# Designing a nanobody against a Gnk2-homologous domain

The target is a Gnk2-homologous domain-containing protein from Solanoideae.

Target sequence: MKVVNYICNGNKYDVSGPFAKSLAYVLEALQNETPISQGYDYYVTSPYPNDALAYGHATCNPSLINSDCATCANYAKFYLIDACDRGIGAQVELVDCSMRYEQYSFT

Starting nanobody, numbered sequentially along the chain: QVQLQESGGGLVQAGGSLRLSCVASGRTGNLVKDVWFRQAPGKERKFVAAIGLVRTKYAESVKGRFTISRDNAKNTVHLQMNSLKPEDTAVYYCHSFDFLDGRHYWGKGTQVTVSS

Here is the predicted structure of the unmutated complex.
């Protein structure tokens, strides 16, 4: 996997708090659902609690086969967790896929 | 599918240094996190240092004395241990995580003994 760019919010969330749980939901959904989504373009919002929602988006290069998109999304998730170390928002652009999460809705 | 082999352990006097190496072989292309753990006799295995895709982390007891590094060309992770203390005496294990299959791999360990 080749990284093009990444951006981390410098503010950090509490790993034992509600946002950590919301983000775990979002990241797992981005990893699992993007490879089976129309156009490899998938948005998700965590279901609750309403005062600690996480928002996510991932894309894969449309020319990838499903397994390659799944591999890229899985790698992007681990890259974000490592590089942005509990950041309240983060994004990574790889050659073949992208992934982003925030504490607010975005498009 | 991955084999890990530690080396560089031995007997050293307090205040001395050792450099541990962990060589990975097999299908190593999906390893994303490497960790050193240690286990003293009769104690549970404890975290020492980790190197991820971007960041490193250290146990508080070794911070400033130990340095983890990775040579991707050689599939080798190193632990430089300086200012060694008798309480650093343990078997040191390397551990690697494969992001694609979710598997954890362990080496057999290398003994480090620090005499006072």
């Amino acid at each position: 996997m080749k990284v093009v760019n990444y951006i981390c919010n410098g503010n950090k969330y509490d790993v034992s708090g509600p946002f950590a749980k919301s983000l775990a939901y979002v990241l797992e959904a981005l990893q699992n659902e993007t490879p089976i989504s129309q156009g490899y373009d998938y948005y998700v919002t965590s279901p609750y609690p309403n005062d600690a929602l996480a928002y996510g988006h991932a894309t894969c290069n449309p020319s990838l086969i499903n397994s390659d998109c799944a591999t890229c999304a899985n790698y992007a998730k681990f890259y974000l967790i490592d590089a942005c170390d509990r950041g309240i928002g983060a994004q990574v652009e790889l050659v073949d896929c992208s992934m982003r999460y925030e504490q607010y809705s975005f498009t | 599918q991955v084999q890990l082999q530690e080396s560089g352990g031995g007997l050293v006097q307090a205040g001395g240094s050792l450099r541990l190496s962990c060589v990975a072989s097999g299908r190593t292309g999906n390893l994303v996190k490497d960790v050193w753990f240690r286990q003293a006799p009769g104690k549970e295995r404890k975290f020492v240092a980790a190197i991820g895709l971007v960041r490193t982390k250290y146990a508080e007891s070794v911070k400033g004395r130990f340095t983890i590094s990775r040579d991707n060309a050689k599939n080798t992770v190193h632990l430089q241990m300086n200012s060694l203390k008798p309480e650093d005496t343990a078997v040191y294990y390397c551990h690697s995580f494969d992001f694609l299959d979710g598997r954890h791999y362990w080496g057999k360990g290398t003994q480090v003994t620090v005499s006072s």

All structures and binding outcomes here come from computer prediction, and none has been measured in an experiment.

## CDR2 and the target's helical face

Would you keep the swap L53H, cut it, or call it indifferent? Cut it, as predicted binding worsens greatly. The binder's L53, in CDR2, rests against the target's helical Y75 and Y79, and its backbone hydrogen-bonds to the target's D82. With histidine, the model cannot place the binder reliably. A polar ring may be a poor substitute for leucine against two tyrosines.

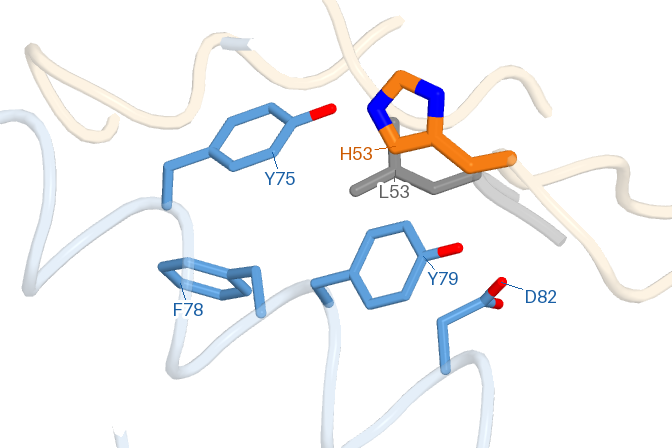
L53H laid onto the earlier design's pose near Y75, F78, Y79 and D82, with the old side chain gray, the new one orange and target residues blue, as in all close-ups. Here and below, any dashes link polar atoms that lie close in one sampled model; only those that persist from model to model count as bonds in the text.

Briefly, what does K57Y do to predicted binding? It impairs it severely. K57, also in CDR2, has no lasting contact in the starting design, yet the tyrosine variant has no trustworthy pose. The contacts do not explain this, though losing a positive charge near the target's acidic D82 and D85 could matter.

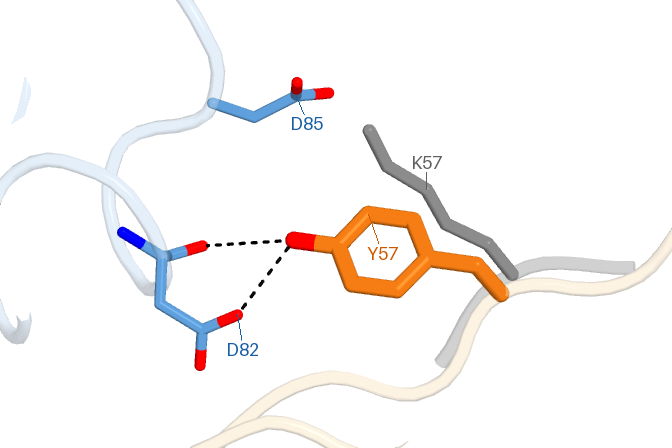
K57Y with target residues D82 and D85.

Is predicted binding up, down or flat after L53I+R55K? Far down. The binder's R55 lies against the target's D82 and D85, with a backbone hydrogen bond to the first and a salt bridge to the second. The swaps preserve hydrophobicity at 53 and charge at 55, but no dependable complex emerges. Shape may matter too, although neither swap can be blamed alone.

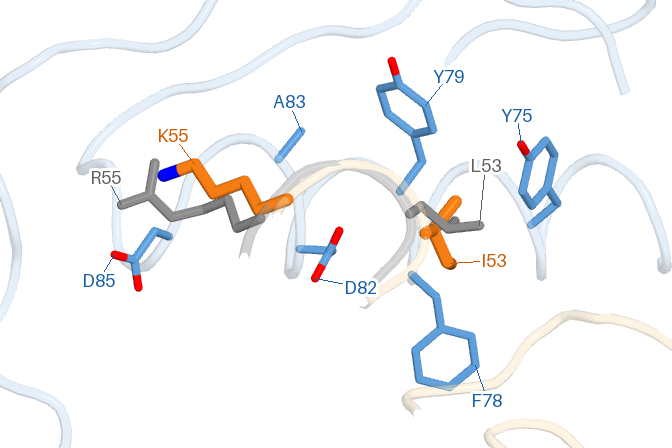
L53I+R55K with target residues Y75, F78, Y79, D82, A83 and D85.

## Positions beside the contact surface

What is the verdict on D34S+G102D? Favorable: predicted binding is stronger, and this variant becomes the running best. Neither position 34 in CDR1 nor 102 in CDR3 holds a steady contact before or after. Moving a negative charge and replacing a flexible glycine might settle the loops, but that is a guess, and the two swaps share the credit.

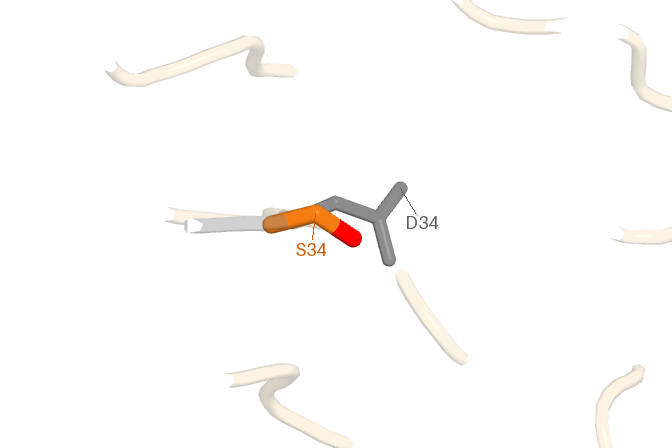
D34S, with no target residue close enough to be drawn.

## The CDR loops along the helical face

What does V54Y+R55N do to the modelled strength of the complex? It weakens it drastically. The binder's V54 fits against the target's Y79 and A83 and hydrogen-bonds to D82 through its backbone, while R55 now lies along D82, A83 and D85. The variant has no reliable pose. Tyrosine may be too large for valine's place, and asparagine removes a positive charge facing two aspartates.

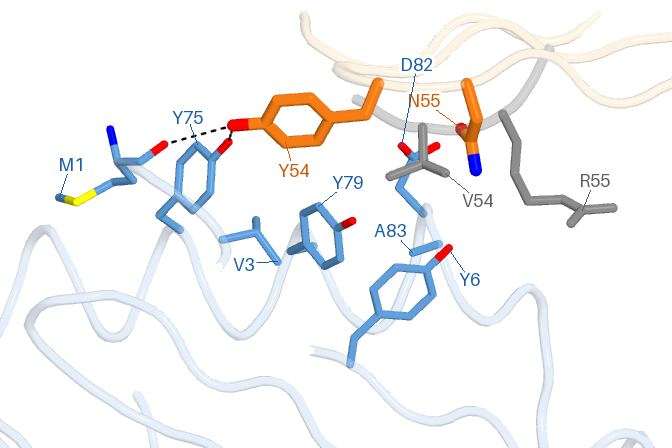
V54Y+R55N with target residues M1, V3, Y6, Y75, Y79, D82 and A83.

Should V32I go into an affinity-maturation round? No, it is predicted to undermine binding. V32 in CDR1 touched the target's Y75 in the starting design but has no steady partner in the running best. The larger isoleucine reaches the target's F78, and the design still does worse, so an added hydrophobic contact is no guarantee of progress.

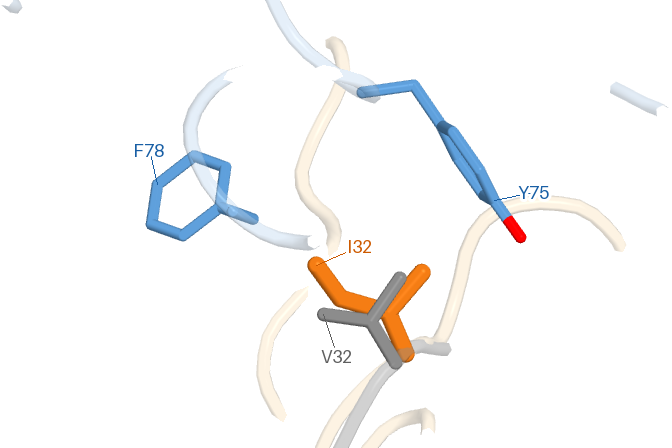
V32I with target residues Y75 and F78.

What is your call on F99T? Cut it, because predicted binding falls steeply. F99 in CDR3 spreads across the target's T71, N74, Y75 and F78, with a backbone hydrogen bond to N74. Threonine leaves the binder without a convincing placement, probably because a small polar side chain cannot cover the same surface.

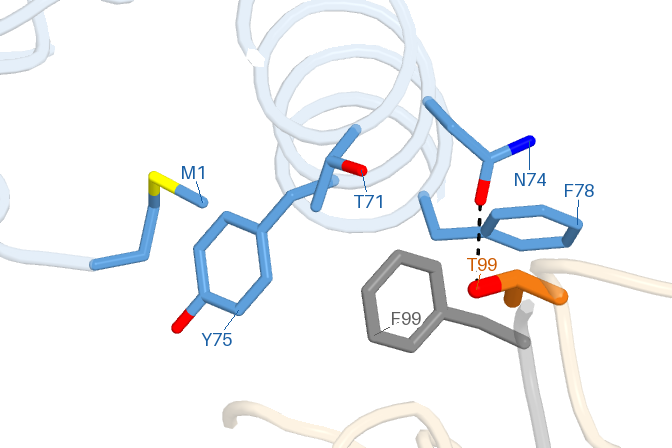
F99T with target residues M1, T71, N74, Y75 and F78.

In short, how does K57G affect predicted binding? It impairs it badly. In the running best, the binder's K57 forms a salt bridge with D85, in a target loop. Glycine cannot make that bridge, and the pose becomes uncertain. Together with K57Y, this suggests that the positive charge is useful here.

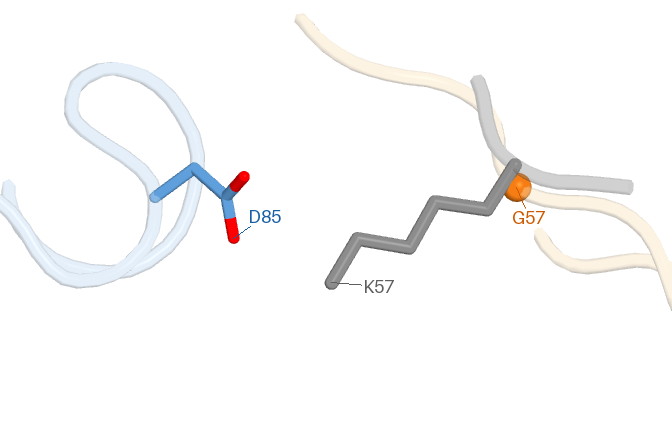
K57G with target residue D85.

Does V54A send predicted binding up, down or nowhere? Down. Alanine keeps valine's contacts with the target's Y79 and A83 and the backbone bond to D82, and the binder's L53 even gains a contact with F78. With two fewer methyl groups, alanine probably fills the same space less snugly.

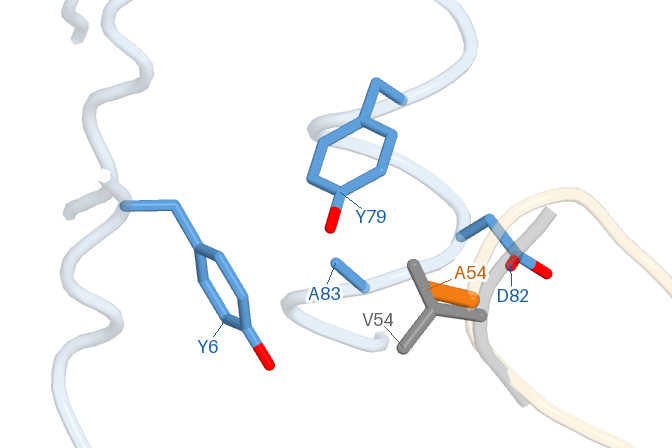
V54A with target residues Y6, Y79, D82 and A83.

How would you judge G52P+F99R? Very unfavorable, with much weaker predicted binding. G52 in CDR2 only grazes the target's D82, whereas F99 covers the patch from T71 to F78. The model finds no secure pose for the pair. Proline could distort CDR2 and arginine gives up the aromatic ring, but their effects cannot be separated.

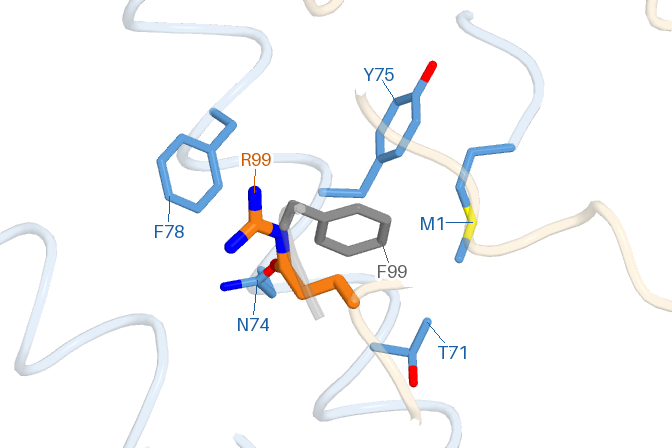
F99R with target residues M1, T71, N74, Y75 and F78.

## CDR1 at the edge of the interface

What happens to the modelled complex with L31I? It grows stronger, and this variant becomes the running best, with D34S+G102D retained. Neither leucine nor isoleucine at this CDR1 position steadily touches the target, and the binder's L100 loses its packing against the target's T71. The contacts offer no explanation, though a side chain branched nearer the backbone might shape the loop differently.

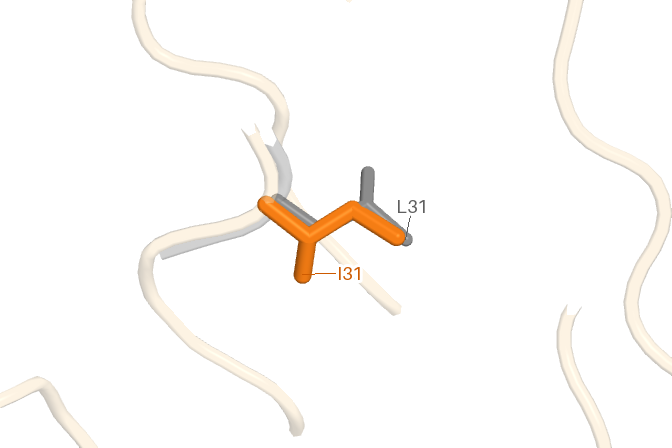
L31I, with no target residue near enough to be drawn.

## CDR2 around the target's D82

Does G52L+V54I belong in a maturation round? No, it is expected to undermine binding severely. Both swaps add bulk where the binder's G52 skims the target's D82 and V54 meets Y79 and A83. No reliable pose remains. Crowding is a plausible cause, from either position or both.

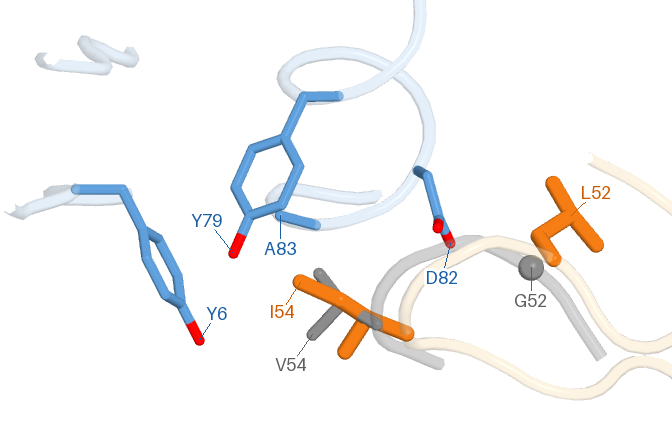
G52L+V54I with target residues Y6, Y79, D82 and A83.

Keep, cut or indifferent on G52Y+R55N? Cut, since predicted binding is far worse. In the running best, the binder's R55 bonds to the target's D82 through its backbone and forms a salt bridge with D85. The variant loses that charge, puts a large ring where glycine was, and cannot be placed with confidence. Either change could be responsible.

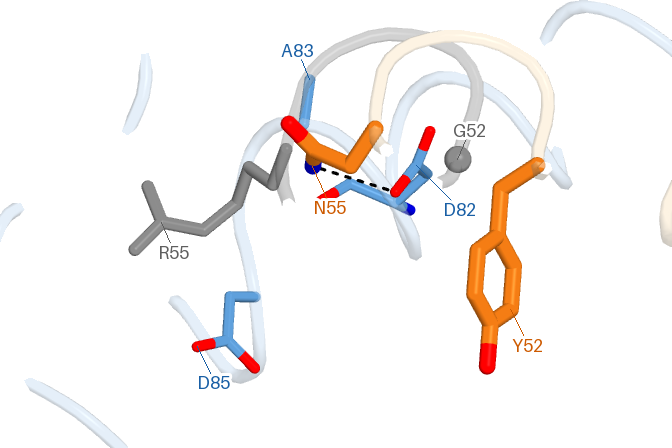
G52Y+R55N with target residues D82, A83 and D85.

## CDR3 and its neighboring loops

What does I31F+D98N do to predicted binding? It impairs it greatly. Position 31 in CDR1 and position 98 in CDR3 lack steady target contacts both before and after, so the cause is unclear. The larger ring or the lost charge might disturb how the loops sit.

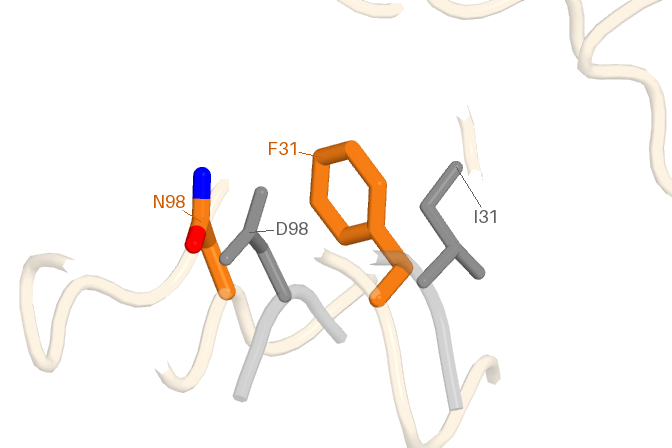
I31F+D98N, with no target residue close enough to be drawn.

Up, down or flat: where is predicted binding after F97I? Down. F97 in CDR3 lies against the target's F78, which isoleucine no longer reaches, and the binder's F99 loses its backbone bond to N74. There are gains: the binder's L53 meets F78, L100 meets T71, and R55 hydrogen-bonds to the backbone of D82. These apparently do not make up for the lost ring contact and bond.

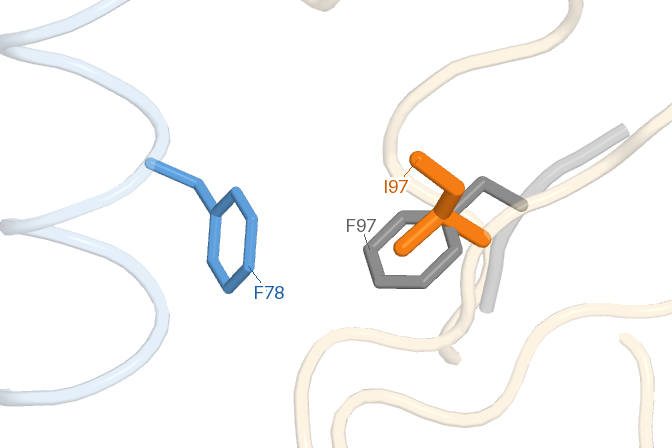
F97I with target residue F78.

What verdict does F99L earn? Strongly unfavorable, with far weaker predicted binding. Leucine still touches the target's N74, Y75 and F78 but loses T71 and the backbone bond to N74. Elsewhere, the binder's L53 gains F78 while K57 loses its salt bridge to D85. Hydrophobicity alone seems insufficient at 99, where phenylalanine's broad, flat ring may help position the whole binder.

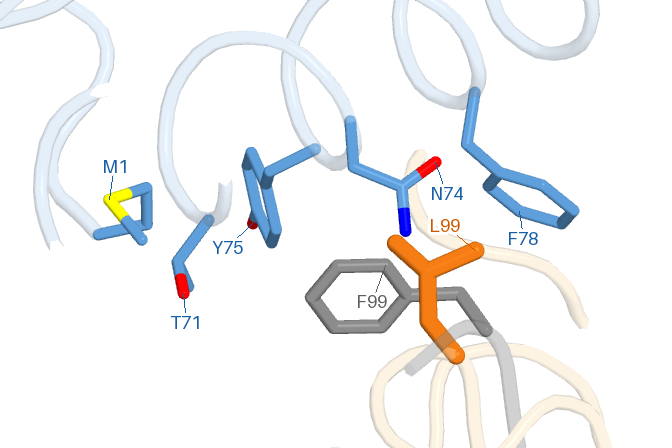
F99L with target residues M1, T71, N74, Y75 and F78.

How does G52S+L100I change the modelled strength of the complex? It weakens it considerably. S52 makes a hydrogen bond to the target's D82, and I100 sits against T71, which leucine only brushed. The binder's L53 also gains F78, and V54 gains D82. However, R55 loses its backbone bond to D82 and its contact with A83, and K57 loses its bridge to D85. The new contacts seem to displace more useful ones, though neither swap is tested alone.

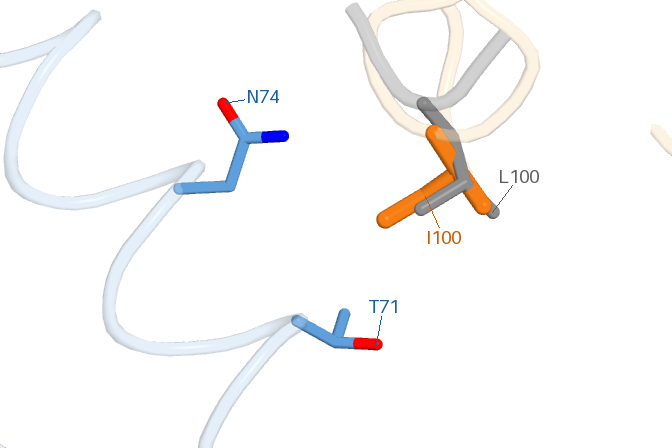
L100I with target residues T71 and N74.

Would you take L53I+F99R into affinity maturation? No, predicted binding declines. I53 keeps leucine's contacts with the target's Y75, Y79 and D82 and adds F78. R99 lies along N74, Y75 and F78, keeps the backbone bond to N74, and adds hydrogen bonds to N74 and the backbone of T71 while losing the packing on T71. Polar bonds may not replace what the ring provides. Still, the decline is milder than in the earlier pairs containing either swap, so those large losses cannot be pinned on L53I or F99R alone.

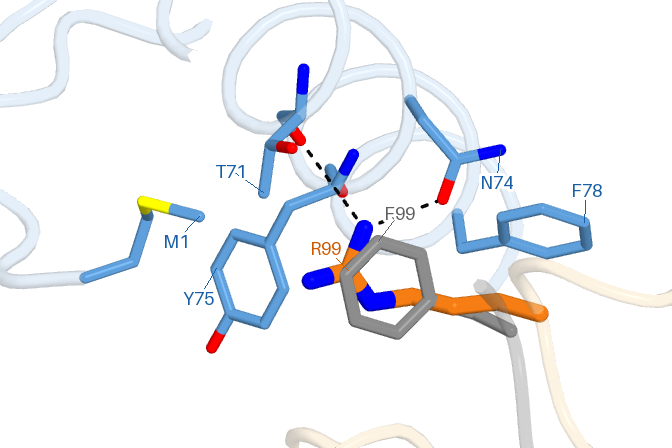
F99R with target residues M1, T71, N74, Y75 and F78.

## The whole interface

The best design overall carries L31I+D34S+G102D: QVQLQESGGGLVQAGGSLRLSCVASGRTGNIVKSVWFRQAPGKERKFVAAIGLVRTKYAESVKGRFTISRDNAKNTVHLQMNSLKPEDTAVYYCHSFDFLDDRHYWGKGTQVTVSS

It is predicted to bind far better than the starting nanobody, with a moderately confident interface, although none of the three swapped residues steadily touches the target.

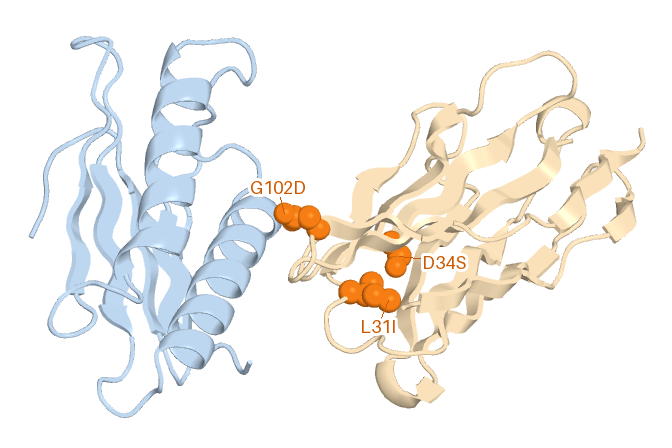
The final complex, with the target pale blue, the binder pale orange and side chains that differ from the start as orange spheres.

The predictions favor a binder that covers the target's helical face with nonpolar side chains. In CDR3, that means phenylalanine at 99, over T71, N74, Y75 and F78, and another at 97, against F78. Next to them, the binder's V32 meets Y75, L53 meets Y75 and Y79, and V54 meets Y79 and A83. The backbone of binder residues 53 to 55 hydrogen-bonds to the target's D82, while R55 and K57 supply positive charge to D85.

The predictions argue against replacing either phenylalanine, putting histidine at 53, shrinking V54, enlarging V32 or removing the charge at 57. Every variant that changes G52 or R55 also does much worse, though always with a second swap present. What fares best is leaving the contacting residues intact and adjusting nearby loop positions, with isoleucine at 31 and the pair of serine at 34 and aspartate at 102.